Student: What is the target, and where does the binder sit?

Tutor: It is the chi subunit of bacterial DNA polymerase III. The binder, a nanobody, is modelled against a mostly helical patch bordered by loops.

Student: Here are the sequences, each numbered sequentially rather than by an antibody scheme.

Target: MPRVEFIRLKKPEKAKHLCELAEEYFNAGKRVLVTVLDDNQGVTLDGFMWTWKKGAFIPHAWCNGAVDCLDDPVAITTEEQNPNGAQVLIMGKPCSPGFVRQFEHAIDFAELYDDDLANASRQRFAQFREAGLDPGMRQ

Starting nanobody: QLQLVESGGGLVQAGGSMRLSCAASGSLDNGFDGWHRQAPGKQRELVAAISDENIYYDDSVKGRFTISRDNTKNTVYLQMNSLKVEDTAVYYCARSDYDADFAQYWGQGTQVTVSS

Here is the predicted structure of the unmutated complex.
């Protein structure tokens, strides 16, 4: 049963949080999968993850479908597939409970800076609870 | 609002050199600039990126391409040497802000064609 956590976002800075989380779990020796909405977000996050912090090193690959990412410790994808055998899912894009269930740890966000996004995040939290995933908030 | 305009593309023989420029209509703030390319039927890929903190190159261009920027002109350059047919693509410049979630600006692209 995965540990499902939501992180509160008070500002539209999800990309920075994606990099921080990927670095955290990579440094903890975990393989990481980061989902993004579309190819534009994937390309953007790929570049951002290389350049976002002085001295940071997050080996990663932008993986979308047919690319073999088996040996990449951090993978970015638009699809609900686990190409690098990740143990940790970071949901830059919302994922289904069935996909989330495949991971040891799954992280989503509560975008509090926008009423519609905040409402959508509450709906996802409820959906995960109804699916028996017992989601919580990260402190 | 922020506009990016690429220039310098065109036709070049394999082994040749070409310099791309990307002029921005406004100041470069806290963020990064990148050059991306997209060959027909392929996904757009990051070729090189530059920030105050780091420079990145894709393995396929390392040692052949050099990214640089001139903050006084709000311009980013990509010097491409030892060009190969495989470098044929539309090249896009992009600018992204570290403090904004996925906010970025793209140019319309410039074609680079490397003939054998």
């Amino acid at each position: 049963m995965p540990r499902v956590e939501f992180i509160r976002l008070k500002k539209p800075e999800k990309a920075k949080h994606l990099c921080e989380l990927a670095e955290e779990y990579f440094n903890a020796g975990k393989r990481v999968l980061v989902t993004v909405l579309d190819d534009n977000q994937g390309v953007t996050l790929d570049g951002f993850m290389w350049t976002w912090k002085k001295g940071a090193f997050i080996p990663h690959a932008w993986c979308n479908g047919a690319v073999d990412c088996l040996d990449d410790p951090v993978a970015i994808t638009t699809e609900e597939q686990n190409p690098n055998g990740a143990q940790v899912l970071i949901m830059g894009k919302p994922c289904s409970p069935g996909f989330v269930r495949q991971f040891e740890h799954a992280i989503d966000f509560a975008e509090l800076y926008d009423d519609d996004l905040a409402n959508a995040s509450r709906q996802r939290f409820a959906q995960f609870r109804e699916a028996g995933l017992d989601p919580g908030m990260r402190q | 609002q922020l506009q990016l305009v690429e220039s310098g593309g065109g036709l070049v023989q394999a082994g040749g050199s070409m310099r791309l420029s990307c002029a921005a209509s406004g100041s470069l703030d806290n963020g990064f600039d990148g050059w991306h390319r997209q060959a027909p039927g392929k996904q757009r890929e990051l070729v090189a990126a530059i920030s105050d903190e780091n420079i990145y190159y894709d393995d396929s261009v390392k040692g052949r391409f050099t990214i640089s920027r001139d903050n006084t002109k709000n311009t980013v350059y990509l010097q491409m040497n030892s060009l190969k047919v495989e470098d044929t693509a539309v090249y896009y410049c992009a600018r992204s802000d570290y403090d904004a979630d996925f906010a970025q600006y793209w140019g319309q692209g410039t074609q680079v064609t490397v003939s054998s």

How should I read the results?

Tutor: Every structure and binding effect here, however reasonable, is computed rather than measured. Each round makes swaps in the parent sequence, the best nanobody so far, and is compared with it.

Student: What do E53R and F102D do?

Tutor: They are predicted to be strongly deleterious. In the parent sequence, Glu53 of CDR2 lies against target Lys53 and Lys54, while Phe102 of CDR3 nestles among target Ala15, Leu18, Gln41, Thr44 and Leu45. The variant has no reliable pose, but arginine beside lysines and a charge in a greasy pocket could both hurt.

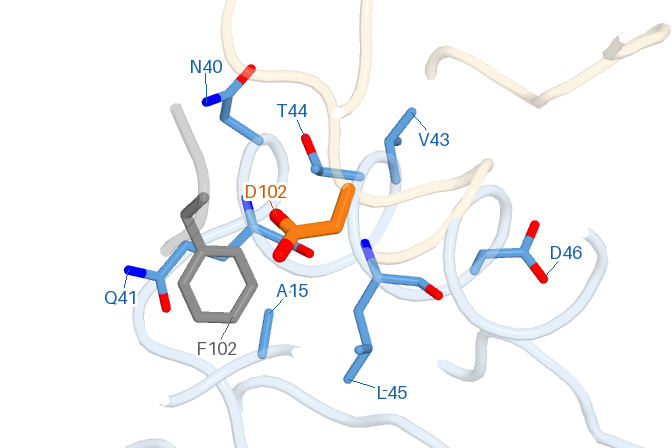
F102D overlaid on the parent pose near target Ala15, Gln41 and Leu45, with the old side chain gray, the new one orange and target residues blue. In every panel, a dashed line is a polar contact in that particular model; a bond that most other predictions lack is treated as absent in the text.

Student: And D101E with F102M?

Tutor: That is predicted to be neutral, so the parent sequence stays. Binder Asp101 has packing and a backbone hydrogen bond with target Pro12, whereas glutamate only grazes target Gln41. Methionine keeps most of the pocket contacts.

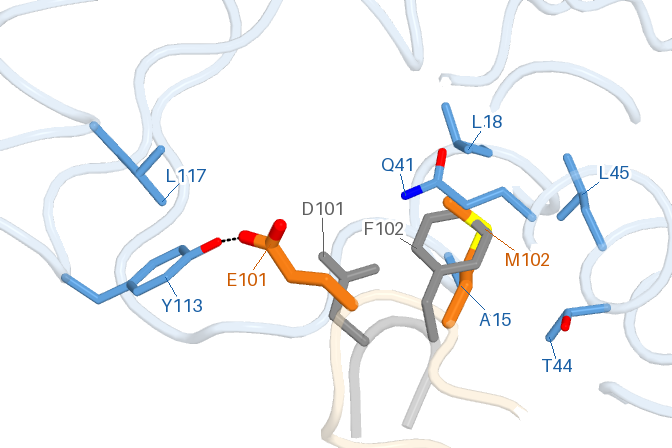
F102M and D101E near target Ala15, Leu18, Gln41 and Thr44.

Student: What about Y98W with D101W?

Tutor: The calculation disfavors them. Binder Tyr98 rests against target Phe48, Thr51 and Trp52 and hydrogen-bonds to that threonine, while binder Asp101 meets target Pro12. Tryptophan may be too bulky at either place, though the new pose is uncertain.

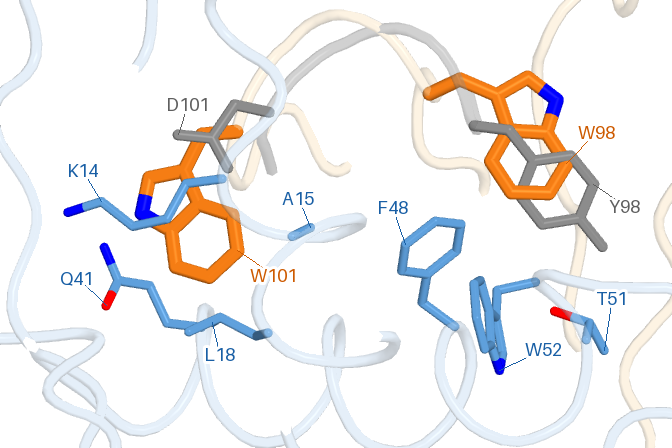
D101W and Y98W near target Ala15, Phe48, Thr51 and Trp52.

Student: How do Y56L and S96T fare?

Tutor: This variant is expected to be a much weaker binder. Tyr56 in CDR2 leans on target Trp50, and Ser96 in CDR3 just brushes target Thr44. Losing the aromatic pairing is a plausible cause, but the new contacts are unclear and neither swap is isolated.

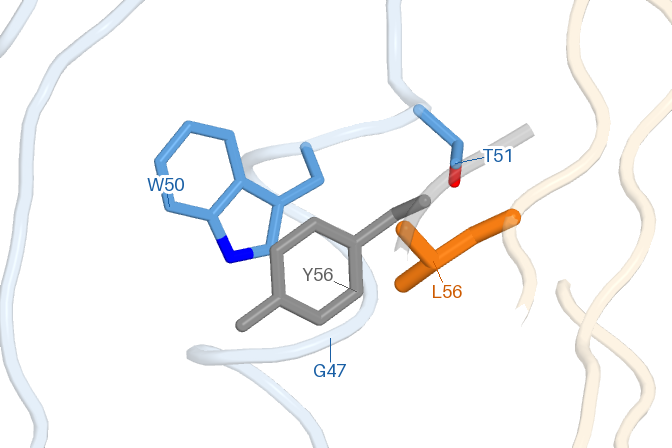
Y56L beside target Gly47, Trp50 and Thr51.

Student: And A49E with Y56W?

Tutor: They are predicted to destabilize the complex greatly, leaving no dependable pose. Binder Ala49 sits at the edge of target Thr51, where glutamate might bury a charge. Tryptophan might also fit target Trp50 less well than tyrosine does.

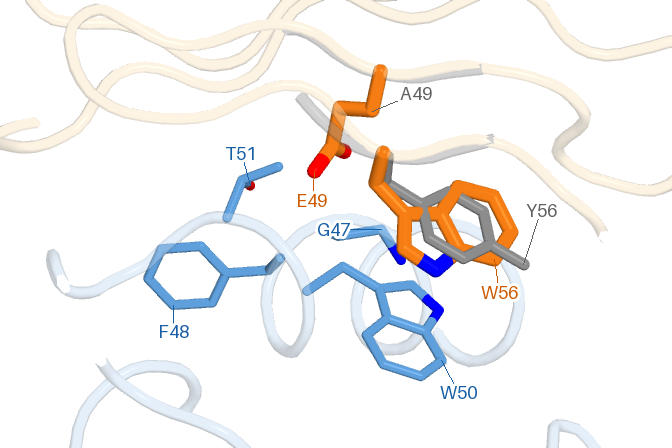
A49E and Y56W overlaid on the parent pose near target Trp50 and Thr51.

Student: What does Y98F do alone?

Tutor: It is predicted to be deleterious. Only the hydroxyl is removed, which suggests that hydrogen bonding to target Thr51 matters alongside ring packing, although the variant cannot be placed with confidence.

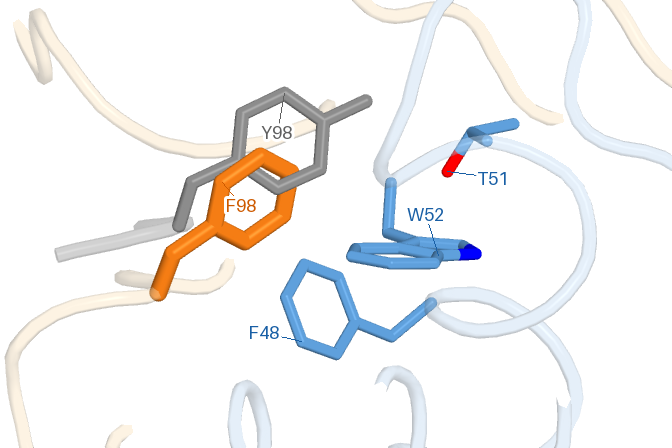
Y98F beside target Phe48, Thr51 and Trp52.

Student: And Y56R?

Tutor: It is heavily disfavored by the calculation. Arginine can stack on tryptophan in principle, but no trustworthy pose emerges. A flexible, charged chain seems a poor substitute for the ring against target Trp50.

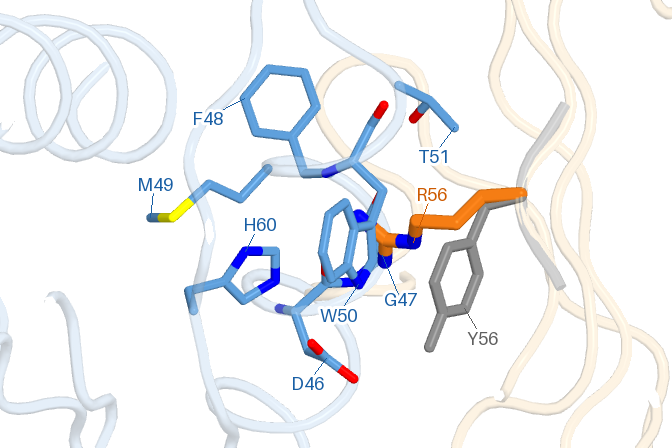
Y56R overlaid on the parent pose near target Asp46, Trp50 and Thr51.

Student: What about F102M by itself?

Tutor: This round is predicted to be neutral, and the starting design remains the parent sequence. Methionine reaches the same five target residues as phenylalanine, so the pocket appears to need hydrophobic bulk more than a ring.

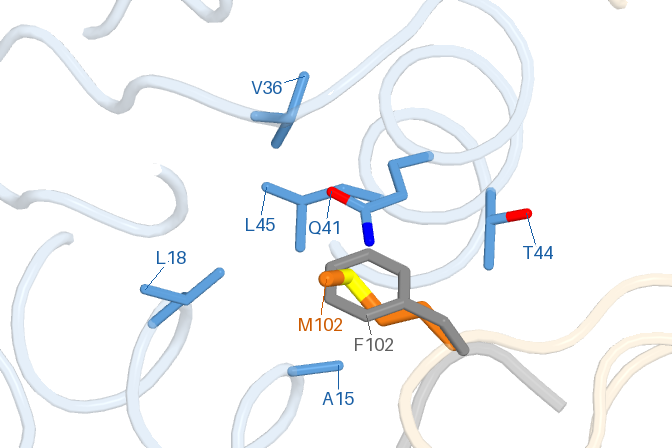
F102M among target Ala15, Leu18, Gln41, Thr44 and Leu45.

Student: What happens with N54D and A103R?

Tutor: The pair is predicted to be beneficial, and both enter the parent sequence. Binder residue 54 trades a hydrogen bond to the backbone of target Lys53 for packing against target Thr51 and Lys54. Binder Arg103 forms a salt bridge with target Asp38, where alanine has no stable contact. Both new charges complement their neighbors, so either could be responsible.

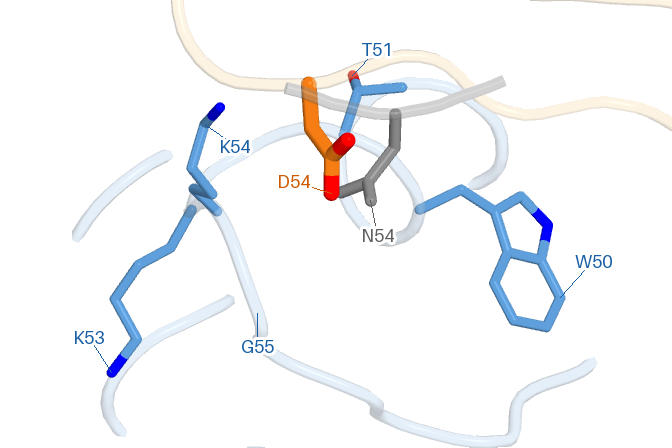
N54D near target Thr51, Lys53 and Lys54.

Student: And A49M with D99S?

Tutor: That gives what is expected to be a weaker binder. Unlike the small alanine, Met49 presses on target Gly47 and Thr51, while binder residue 99 only skims target Pro12 either way. The added contact may amount to crowding.

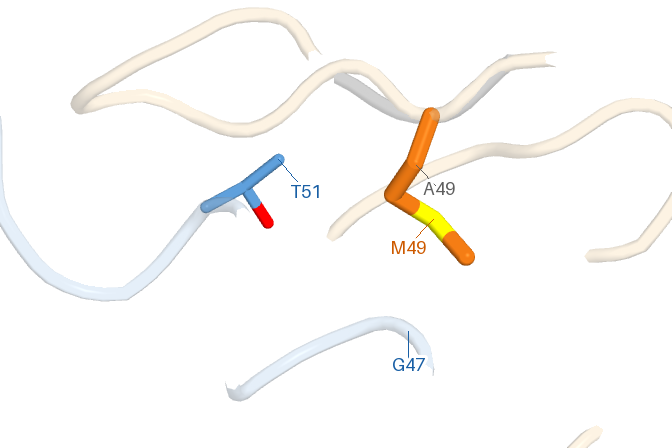
A49M beside target Gly47 and Thr51.

Student: How does F102H do?

Tutor: It is predicted to be severely deleterious. Phenylalanine's pocket now includes target Val36, and the histidine variant has no convincing pose. Since methionine is tolerated, histidine's polarity is the likely problem.

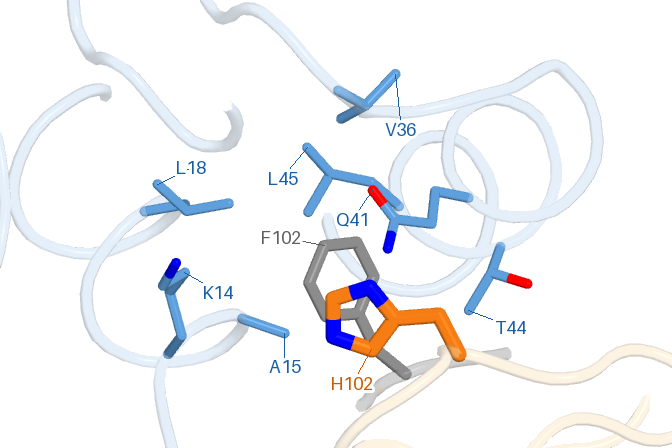
F102H among target Ala15, Leu18, Val36 and Leu45.

Student: What about Q104I?

Tutor: It is predicted to stabilize the complex and is carried forward. Backbone hydrogen bonds to target Asn40 and Thr44 persist, while packing shifts from Thr44 to Asn40. A branched hydrophobic chain may suit this helix face. Elsewhere, binder Gln43 gains a hydrogen bond to target Asn64, though binder Arg103 loses its salt bridge and Phe102 its contact with target Leu45.

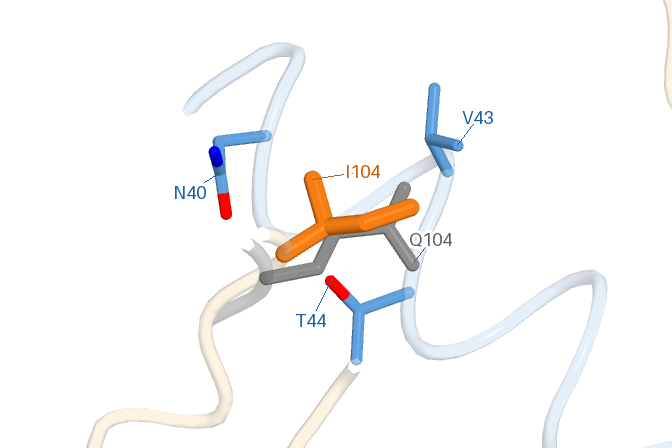
Q104I beside target Asn40, Val43 and Thr44.

Student: And D99S alone?

Tutor: The calculation favors it, so it joins the parent sequence. Serine, like aspartate, hardly reaches target Pro12, and binder Ile104 loses its hydrogen bond to target Asn40, so the contacts don't explain the gain. It does point to A49M as the liability in the earlier pair, although the background differs.

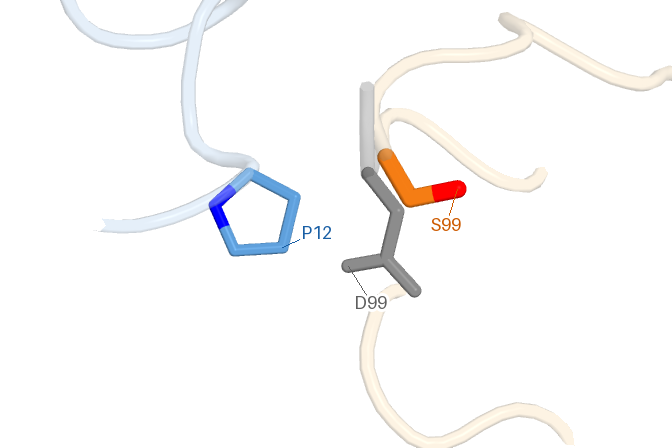
D99S near target Pro12.

Student: What does Y56L do by itself?

Tutor: It is predicted to destabilize the complex sharply. Leucine touches target Thr51 instead of Trp50. Binder Phe32 loses packing on target Thr44 and Gly47, and binder Ser51 loses its hydrogen bond to target Thr51. The salt bridge to target Asp38 returns without compensating, so the tyrosine probably helps seat its neighbors.

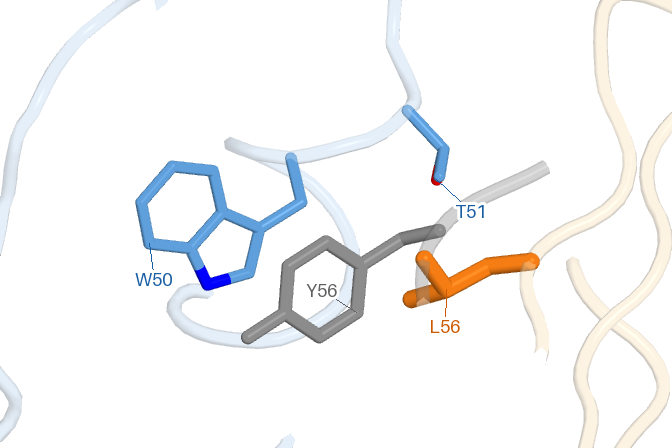
Y56L beside target Trp50 and Thr51.

Student: And E53R with R103T?

Tutor: They are predicted to be deleterious. Binder residue 53 lies against target Trp52 and Lys53 either way, but now brings positive charge near that lysine. Binder Thr103 loses arginine's faint contact with target Thr44. Either swap could be at fault.

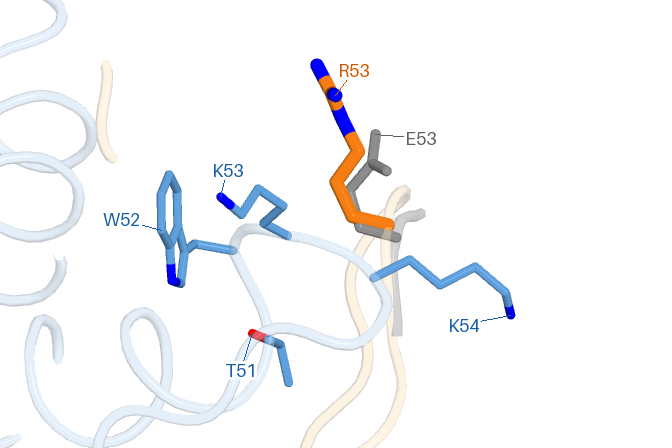
E53R near target Trp52, Lys53 and Lys54.

Student: Which design ranks highest?

Tutor: The one carrying N54D, D99S, A103R and Q104I, which is expected to be a much stronger binder than the start.

Its sequence: QLQLVESGGGLVQAGGSMRLSCAASGSLDNGFDGWHRQAPGKQRELVAAISDEDIYYDDSVKGRFTISRDNTKNTVYLQMNSLKVEDTAVYYCARSDYSADFRIYWGQGTQVTVSS

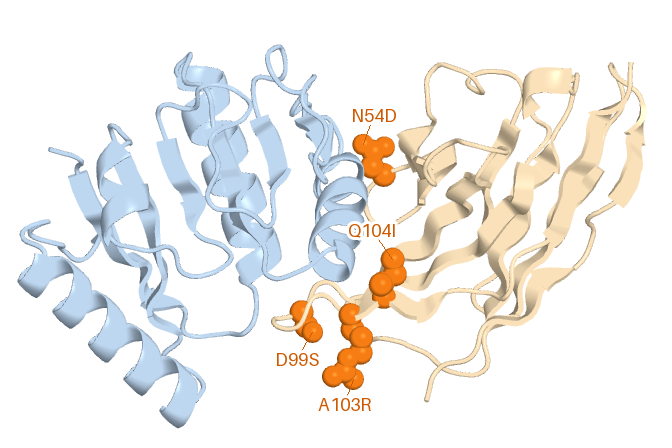
The whole final complex, with the target pale blue, the binder pale orange and side chains that differ from the start as orange spheres.

Student: So what does this target want from a binder?

Tutor: The predictions favor three anchors on the binder: Tyr56 against target Trp50, Tyr98 against target Phe48, and phenylalanine or methionine at 102 in the pocket by target Ala15 and Leu18. Around them, they favor Ile104 against target Asn40 and Val43, serine at 99, and the pairing of Arg103 with Asp54, which lies by target Lys54. They disfavor polar side chains at 102, leucine or arginine at 56, and removing the hydroxyl at 98. Less certainly, since these come only in pairs, they disfavor bulk at 49 and positive charge at 53.